Researcher: What surface of the target does this binder cover?

Modeller: A mostly helical patch, with a strand and neighbouring loops, on PTS fructose transporter subunit IIA from a Gammaproteobacteria bacterium. The binder is a nanobody. Every structure here is computed, and every effect on binding is a judgement drawn from a prediction model's assessment of the interface, with nothing measured.

Researcher: The target sequence is: MDIESILVAERTFADIETTSKKRAIEKASDLISSVESGFNAQQLYNNLIAREKLGPTAIGNGIAIPHCRIACSSTIGSLFRLSSGIDFGALDDLPVRIMFVLLVPQHETADHLRTLAMLARKFESEMYRNGLLEAQDSRELFEMALVDNEEMLHPNVAS

The starting nanobody is: QVQLQESGGGLVQAGGSLRLSCAKSGRGFRPLLMGWFRQAPGKEREFVAAILWQLGTTNYADSVKGRFTILRDKGMNTAYLQMNSLEPEDTAVYYCAAEAVRSRSGGEYDFWGQGTQVTVSS

Folding the sequences together gives this model.
């Protein structure tokens, strides 16, 4: 599953102002619910926070991937660039500037782990992260999110 | 070079428990996923469990849900498979596998251990 199959421009938000992890997730829940019919903002928030309580979804380098299962028909992603760094408890102690929220159907037996792995792999690229941070607005942020990693990175035998 | 070494296999009675370990040694990659697979005699190798290294998010085959738990210790570079309520049908060679962040193919495990035998007697 590629990022273009789960992300649309209407779920891509630049310059989100917030002061804490909980506020960031709350704002994301409100915005997703305002764009997508069928979601309850409070339920989204509760499910995402419950996942955070199991351990931080920050993966380092200023990136977090909050995720949860919820009643929905298909896996959807939403991308948020935070206007300032927010403490998500990352192991590298870097504040989070990019938050990608992944929502997975409750009865999905397909490996959502593969979707999370795809996102983690894309965000490993410094060029990709910098492109997201340098985007001028939400539209450019969306366009940068879809940049093909093959053009930015070539797989090789890593040290 | 990267090496995966399984340990903890053996003979156990039905209803018993075992914990498998998979230690990563050598240099050469950052893990994205670590997983366990098994192969019984005359059968195809099948997925058992996987863990996303950074997030700790897990996935399990339906046949082992509620009985098996995959764990990781990032400091020890080790993944574990805790196997409880073992059944004779769990008898197999268990393989540890890892997929690197910068995998050439993406979606395929790059490195495999040599396997450890688990035998569950009735």

Numbering runs sequentially along each chain, without an antibody scheme, and each replacement is made on the current lead, the best design so far. What does R30T in CDR1 do in the first round?

Modeller: It is predicted to bind more weakly. Binder R30 lies against target E124 and forms a salt bridge with it, whereas threonine finds no lasting contact. Binder K74 picks up a contact with target L91, but that apparently does not make up for the lost charge pair.

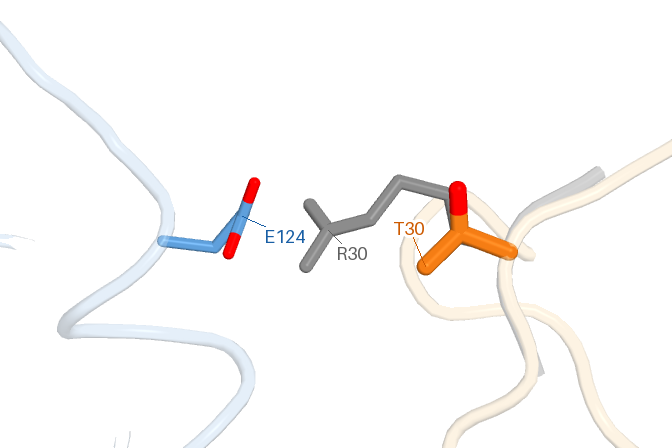
R30T beside target E124, with the old side chain in gray, the new one in orange and target residues in blue. The close-ups each come from a single predicted structure, whose polar contacts are dashed; the text goes by what most predictions agree on, which may be fewer bonds.

Researcher: What about S103A, in CDR3?

Modeller: Computed binding is about the same, so the current lead stays. Serine and alanine both only graze target R121, which suggests the hydroxyl contributes little. A new contact between binder N59 and target A110 brings no evident benefit.

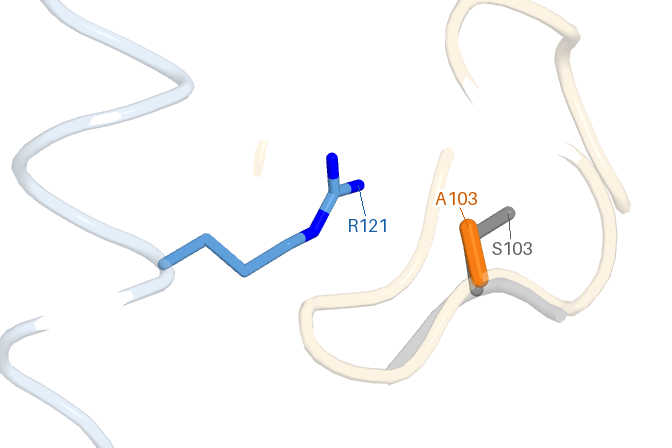
S103A, shown with target R121.

Researcher: How does N59I in CDR2 fare?

Modeller: It is strongly disfavored by the calculation. Binder N59 rests against target L113, and isoleucine keeps that contact while also reaching target A110. A nonpolar side chain looks reasonable beside those two, and the contacts do not explain the drop.

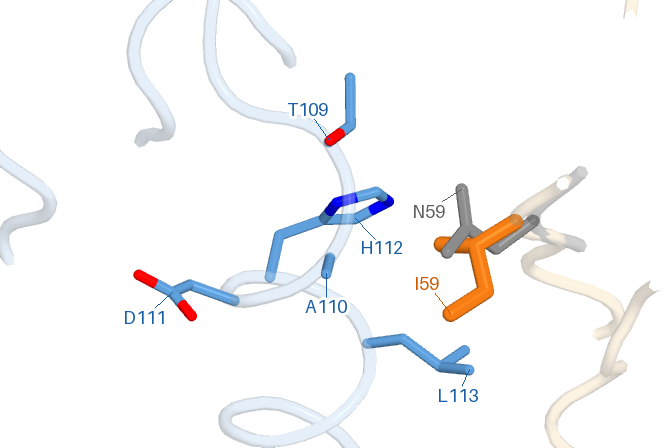
N59I, shown with target T109, A110, D111, H112 and L113.

Researcher: And L55F, in the same loop?

Modeller: Computed binding goes down sharply. Binder L55 nestles among target T57, I59, H67 and L116, and its backbone forms a hydrogen bond to target R51. With phenylalanine, the nanobody cannot be placed reliably on the target. The rigid ring may be too bulky for a site that accommodates leucine.

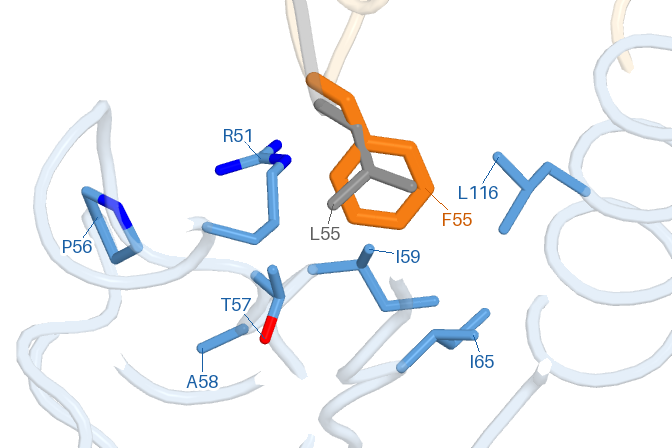
L55F among target R51, P56, T57, A58, I59, I65 and L116.

Researcher: The next round is G107F, in CDR3. What happens?

Modeller: Predicted binding is essentially unchanged, and glycine stays. The backbone of binder G107 makes a hydrogen bond to target R114, while phenylalanine has no consistent partner on the target. That bond seems dispensable, and the ring adds nothing visible.

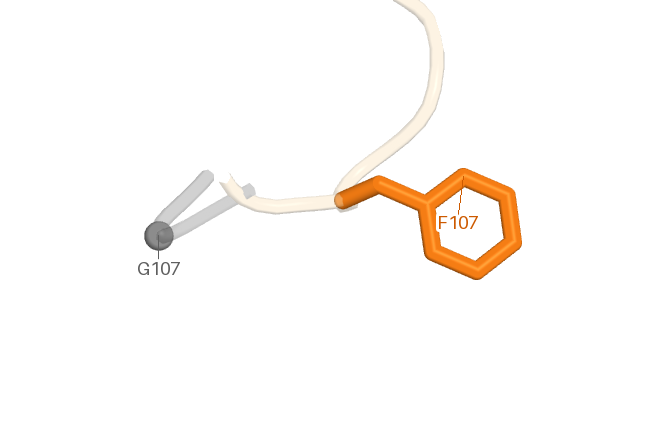
G107F, with the old binder laid onto the new pose and no target residue near enough to draw.

Researcher: What does V101T do, also in CDR3?

Modeller: It is predicted to bind worse. Both residues make a backbone hydrogen bond to target R121 and lean against target E124. Threonine has nearly the shape of valine but trades a methyl for a hydroxyl, so the likely cost is polarity where the side chain meets the carbon stretch of that glutamate.

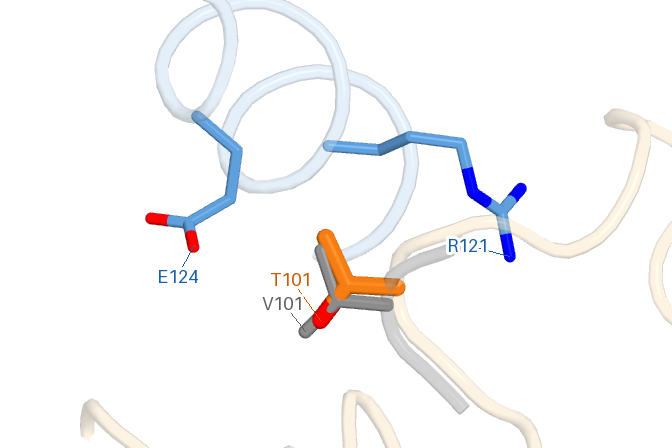
V101T beside target R121 and E124.

Researcher: And L52F, back in CDR2?

Modeller: That is predicted to bind much more weakly. Binder L52 sits against target L116 and A117, and phenylalanine keeps only L116. The nanobody also shifts, and its L55 loses contact with target H67. The larger ring probably cannot fit against the helix without displacing its neighbours.

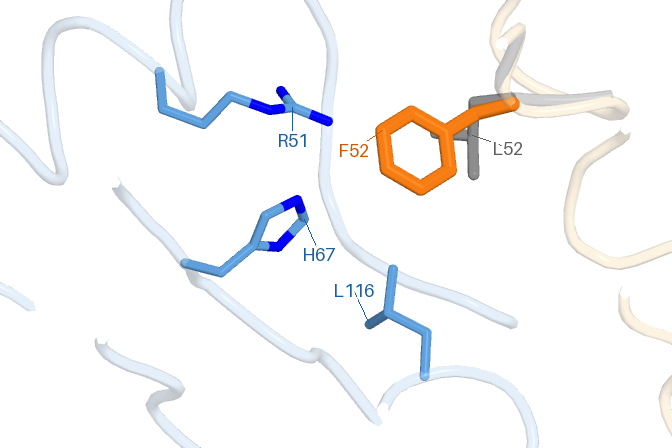
L52F with target R51, H67 and L116, the old binder laid onto the new pose.

Researcher: How does L55N in CDR2 come out?

Modeller: It is heavily disfavored by the calculation. Where leucine fitted among target T57, I59, H67 and L116, asparagine leaves no trustworthy model of the complex. It is close to leucine in size but polar. Taken with L55F, this suggests the site needs both a nonpolar side chain and a particular shape.

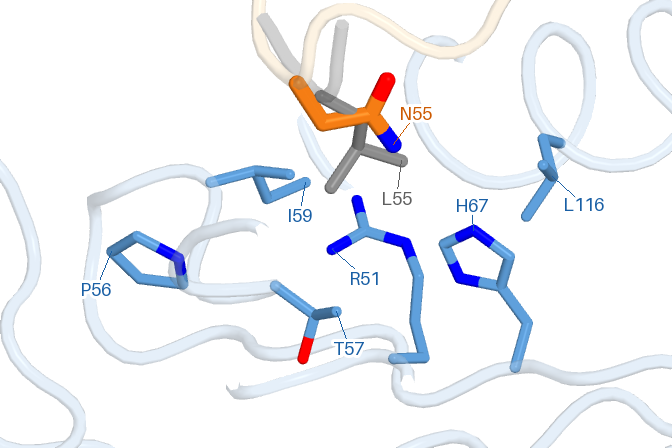
L55N laid onto the earlier design's pose, with target R51, P56, T57, I59, H67 and L116.

Researcher: What about I51Y, at the start of CDR2?

Modeller: Computed binding holds about level, so the starting design remains the current lead. Binder position 51 only brushes target L113 with either residue. It probably lies too far outside the contact surface for a larger side chain to matter.

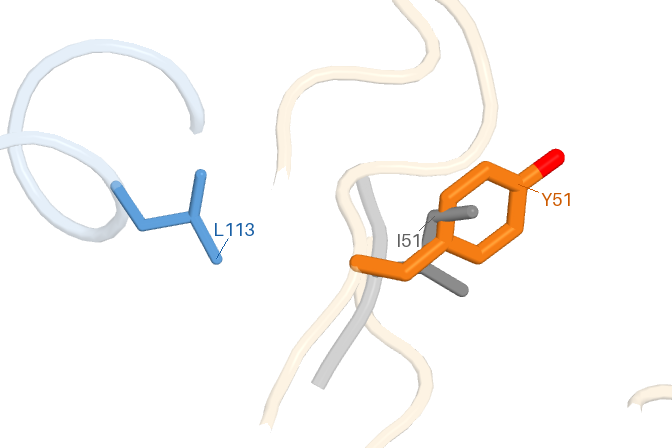
I51Y, shown with target L113.

Researcher: What does V101I in CDR3 do?

Modeller: It is predicted to bind more tightly and becomes the current lead. Isoleucine keeps the backbone hydrogen bond to target R121 and the contact with target E124. Elsewhere, binder Q54 gains a hydrogen bond to the backbone of target I59. With threonine below valine and isoleucine above it, more nonpolar surface is a plausible reason, though the distant bond could also contribute.

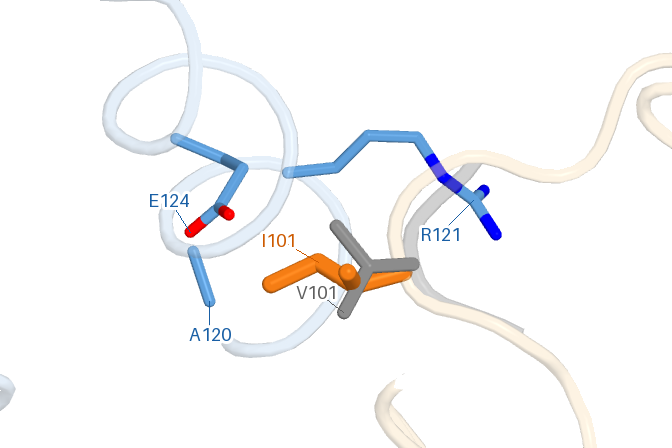
V101I beside target A120, R121 and E124.

Researcher: With V101I carried forward, how does T57D in the binder's CDR2 fare?

Modeller: Computed binding goes up, and this replacement joins the current lead. The threonine forms a hydrogen bond to target H67 and touches target L113 and L116. Aspartate gives up L113 but keeps that bond and the L116 contact, settles against H67, and adds a salt bridge with target R51. Pairing a negative charge with that arginine is the likely gain.

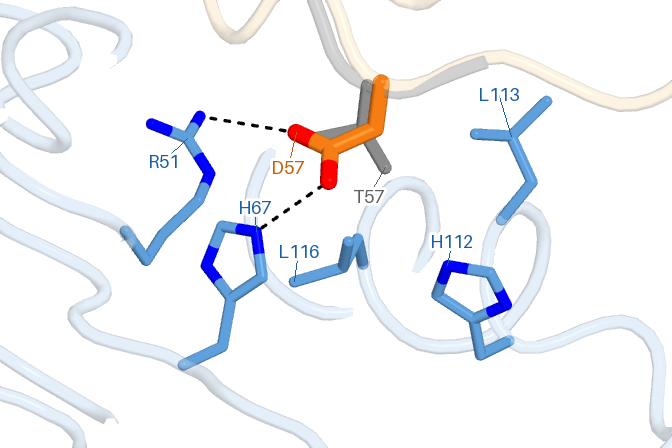
T57D among target R51, H67, H112, L113 and L116.

Researcher: And L32K, in CDR1?

Modeller: It is predicted to bind far worse. Lysine still lies on target A117, as leucine does, but the interface loosens elsewhere. Target R121 loses its salt bridge with binder E99 and its hydrogen bond with the backbone of binder A100, and binder L55 comes away from target L116. A positive charge may be unwelcome so near R121, as well as a poor match for alanine's methyl group.

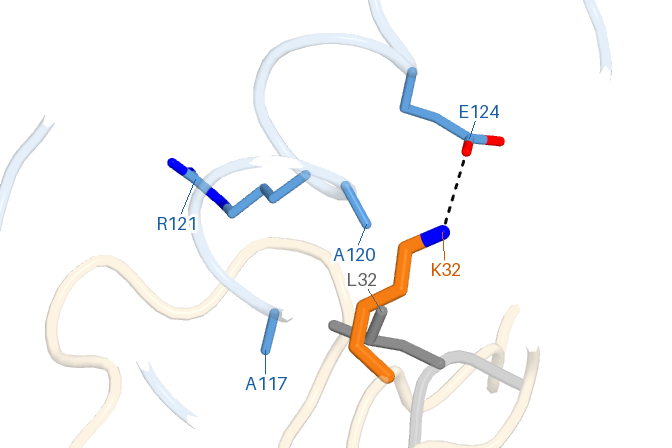
L32K beside target A117, A120, R121 and E124.

Researcher: What happens with Q54S, in CDR2?

Modeller: The calculation shows no real preference, so glutamine stays. Binder Q54 rests on target I59, while the shorter serine only skims target I59 and A120. Glutamine's contribution therefore seems small, which also argues against its hydrogen bond explaining the V101I result.

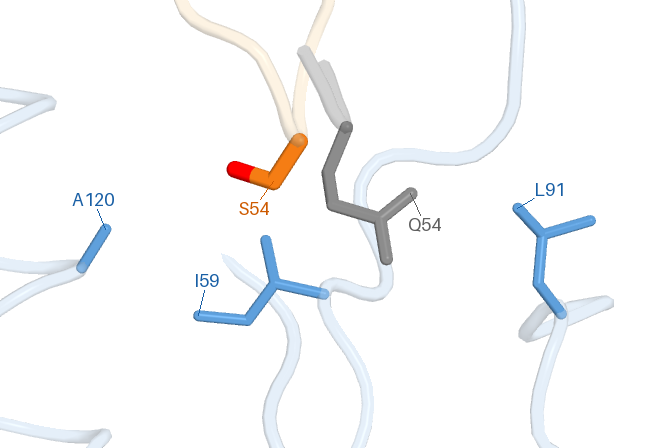
Q54S, shown with target I59, L91 and A120.

Researcher: How about L32Q, in CDR1?

Modeller: Computed binding falls steeply. The contact with target A117 survives, but binder L55 parts from target H67, binder D57 parts from target L116, and the backbone of binder A100 loses its hydrogen bond to target R121. Glutamine is neutral, so charge alone cannot explain both results at this position. The shared problem is more likely the loss of leucine's compact, nonpolar fit against the helix.

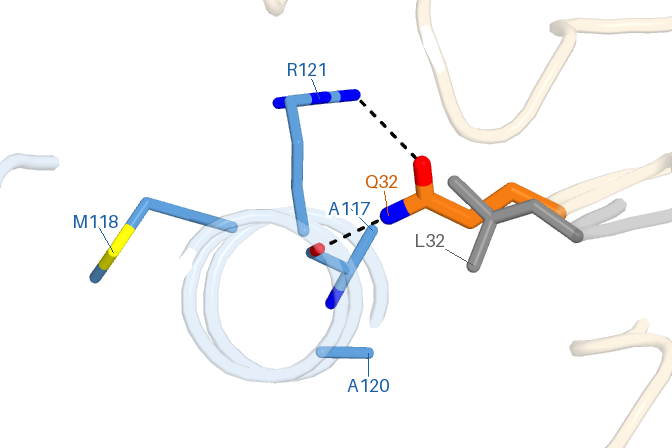
L32Q beside target A117, M118, A120 and R121.

Researcher: What does the round with E99D, in CDR3, show?

Modeller: It is disfavored by the calculation. Binder E99 forms salt bridges with target R114 and R121, while aspartate holds only R121. The charge is the same, so the side chain, one carbon shorter, probably lacks the reach. Binder L32 gains a contact with target R121, but binder L55 loses target H67 and L116, and binder D57 also loses L116.

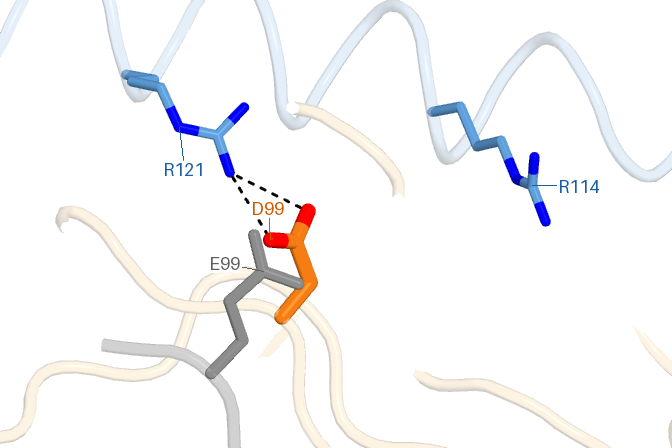
E99D, shown with target R114 and R121.

Researcher: And D57S, in CDR2?

Modeller: It is predicted to bind more weakly, so aspartate stays. Serine loses the salt bridge with target R51 and the hydrogen bond to target H67, and makes only glancing contact with target H67, L113 and L116. Both hydroxyl residues tried here fall below aspartate, which supports the carboxylate as the useful feature.

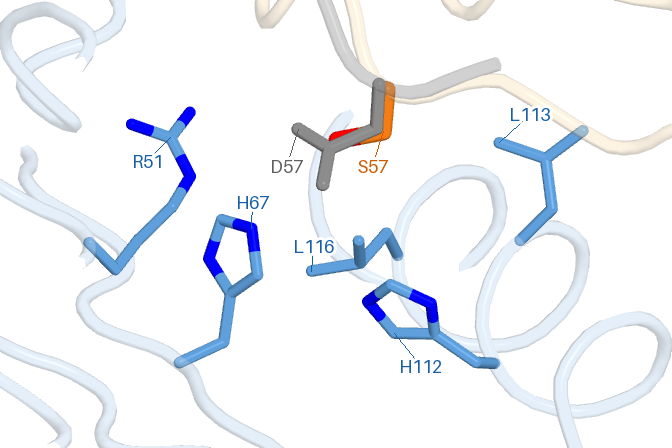
D57S among target R51, H67, H112, L113 and L116.

Researcher: Which design comes out best overall?

Modeller: The one carrying T57D/V101I, which is predicted to bind far better than the start and has a confidently modelled interface. Its sequence is: QVQLQESGGGLVQAGGSLRLSCAKSGRGFRPLLMGWFRQAPGKEREFVAAILWQLGDTNYADSVKGRFTILRDKGMNTAYLQMNSLEPEDTAVYYCAAEAIRSRSGGEYDFWGQGTQVTVSS

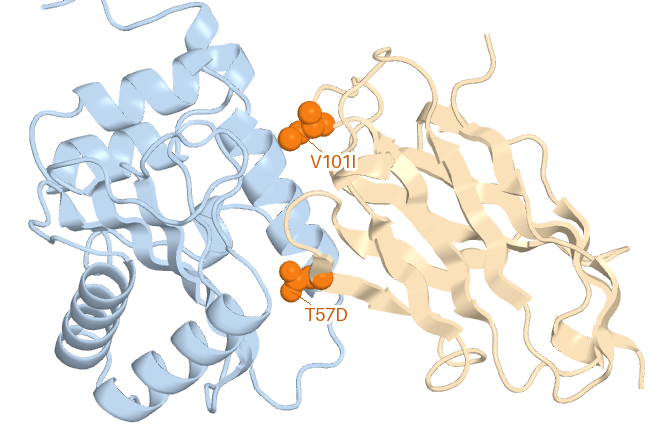
The whole final complex, with the target in pale blue, the binder in pale orange and the T57D/V101I side chains as orange spheres.

Researcher: So what does this target want from a binder?

Modeller: The predictions favor a closely fitted nonpolar centre with matched charges around it. In the centre, they favor leucine at binder positions 32, 52 and 55: L32 on target A117, L52 on target L116 and A117, and L55 among target T57, I59, H67 and L116.

Around it, they favor binder D57 for target R51 and H67, binder E99 for its reach to target R114 and R121, and binder R30 for target E124. At binder position 101, where the CDR3 backbone holds target R121, isoleucine does best of the residues tried.

On the binder, the predictions argue against aromatic rings at 52 or 55, polar side chains at 32, 55 or 101, and shortening or removing the charged partners. They also favor keeping N59 over isoleucine, for reasons that remain unclear. Binder positions 51, 54, 103 and 107 each tolerate the one replacement tried, with no computed gain.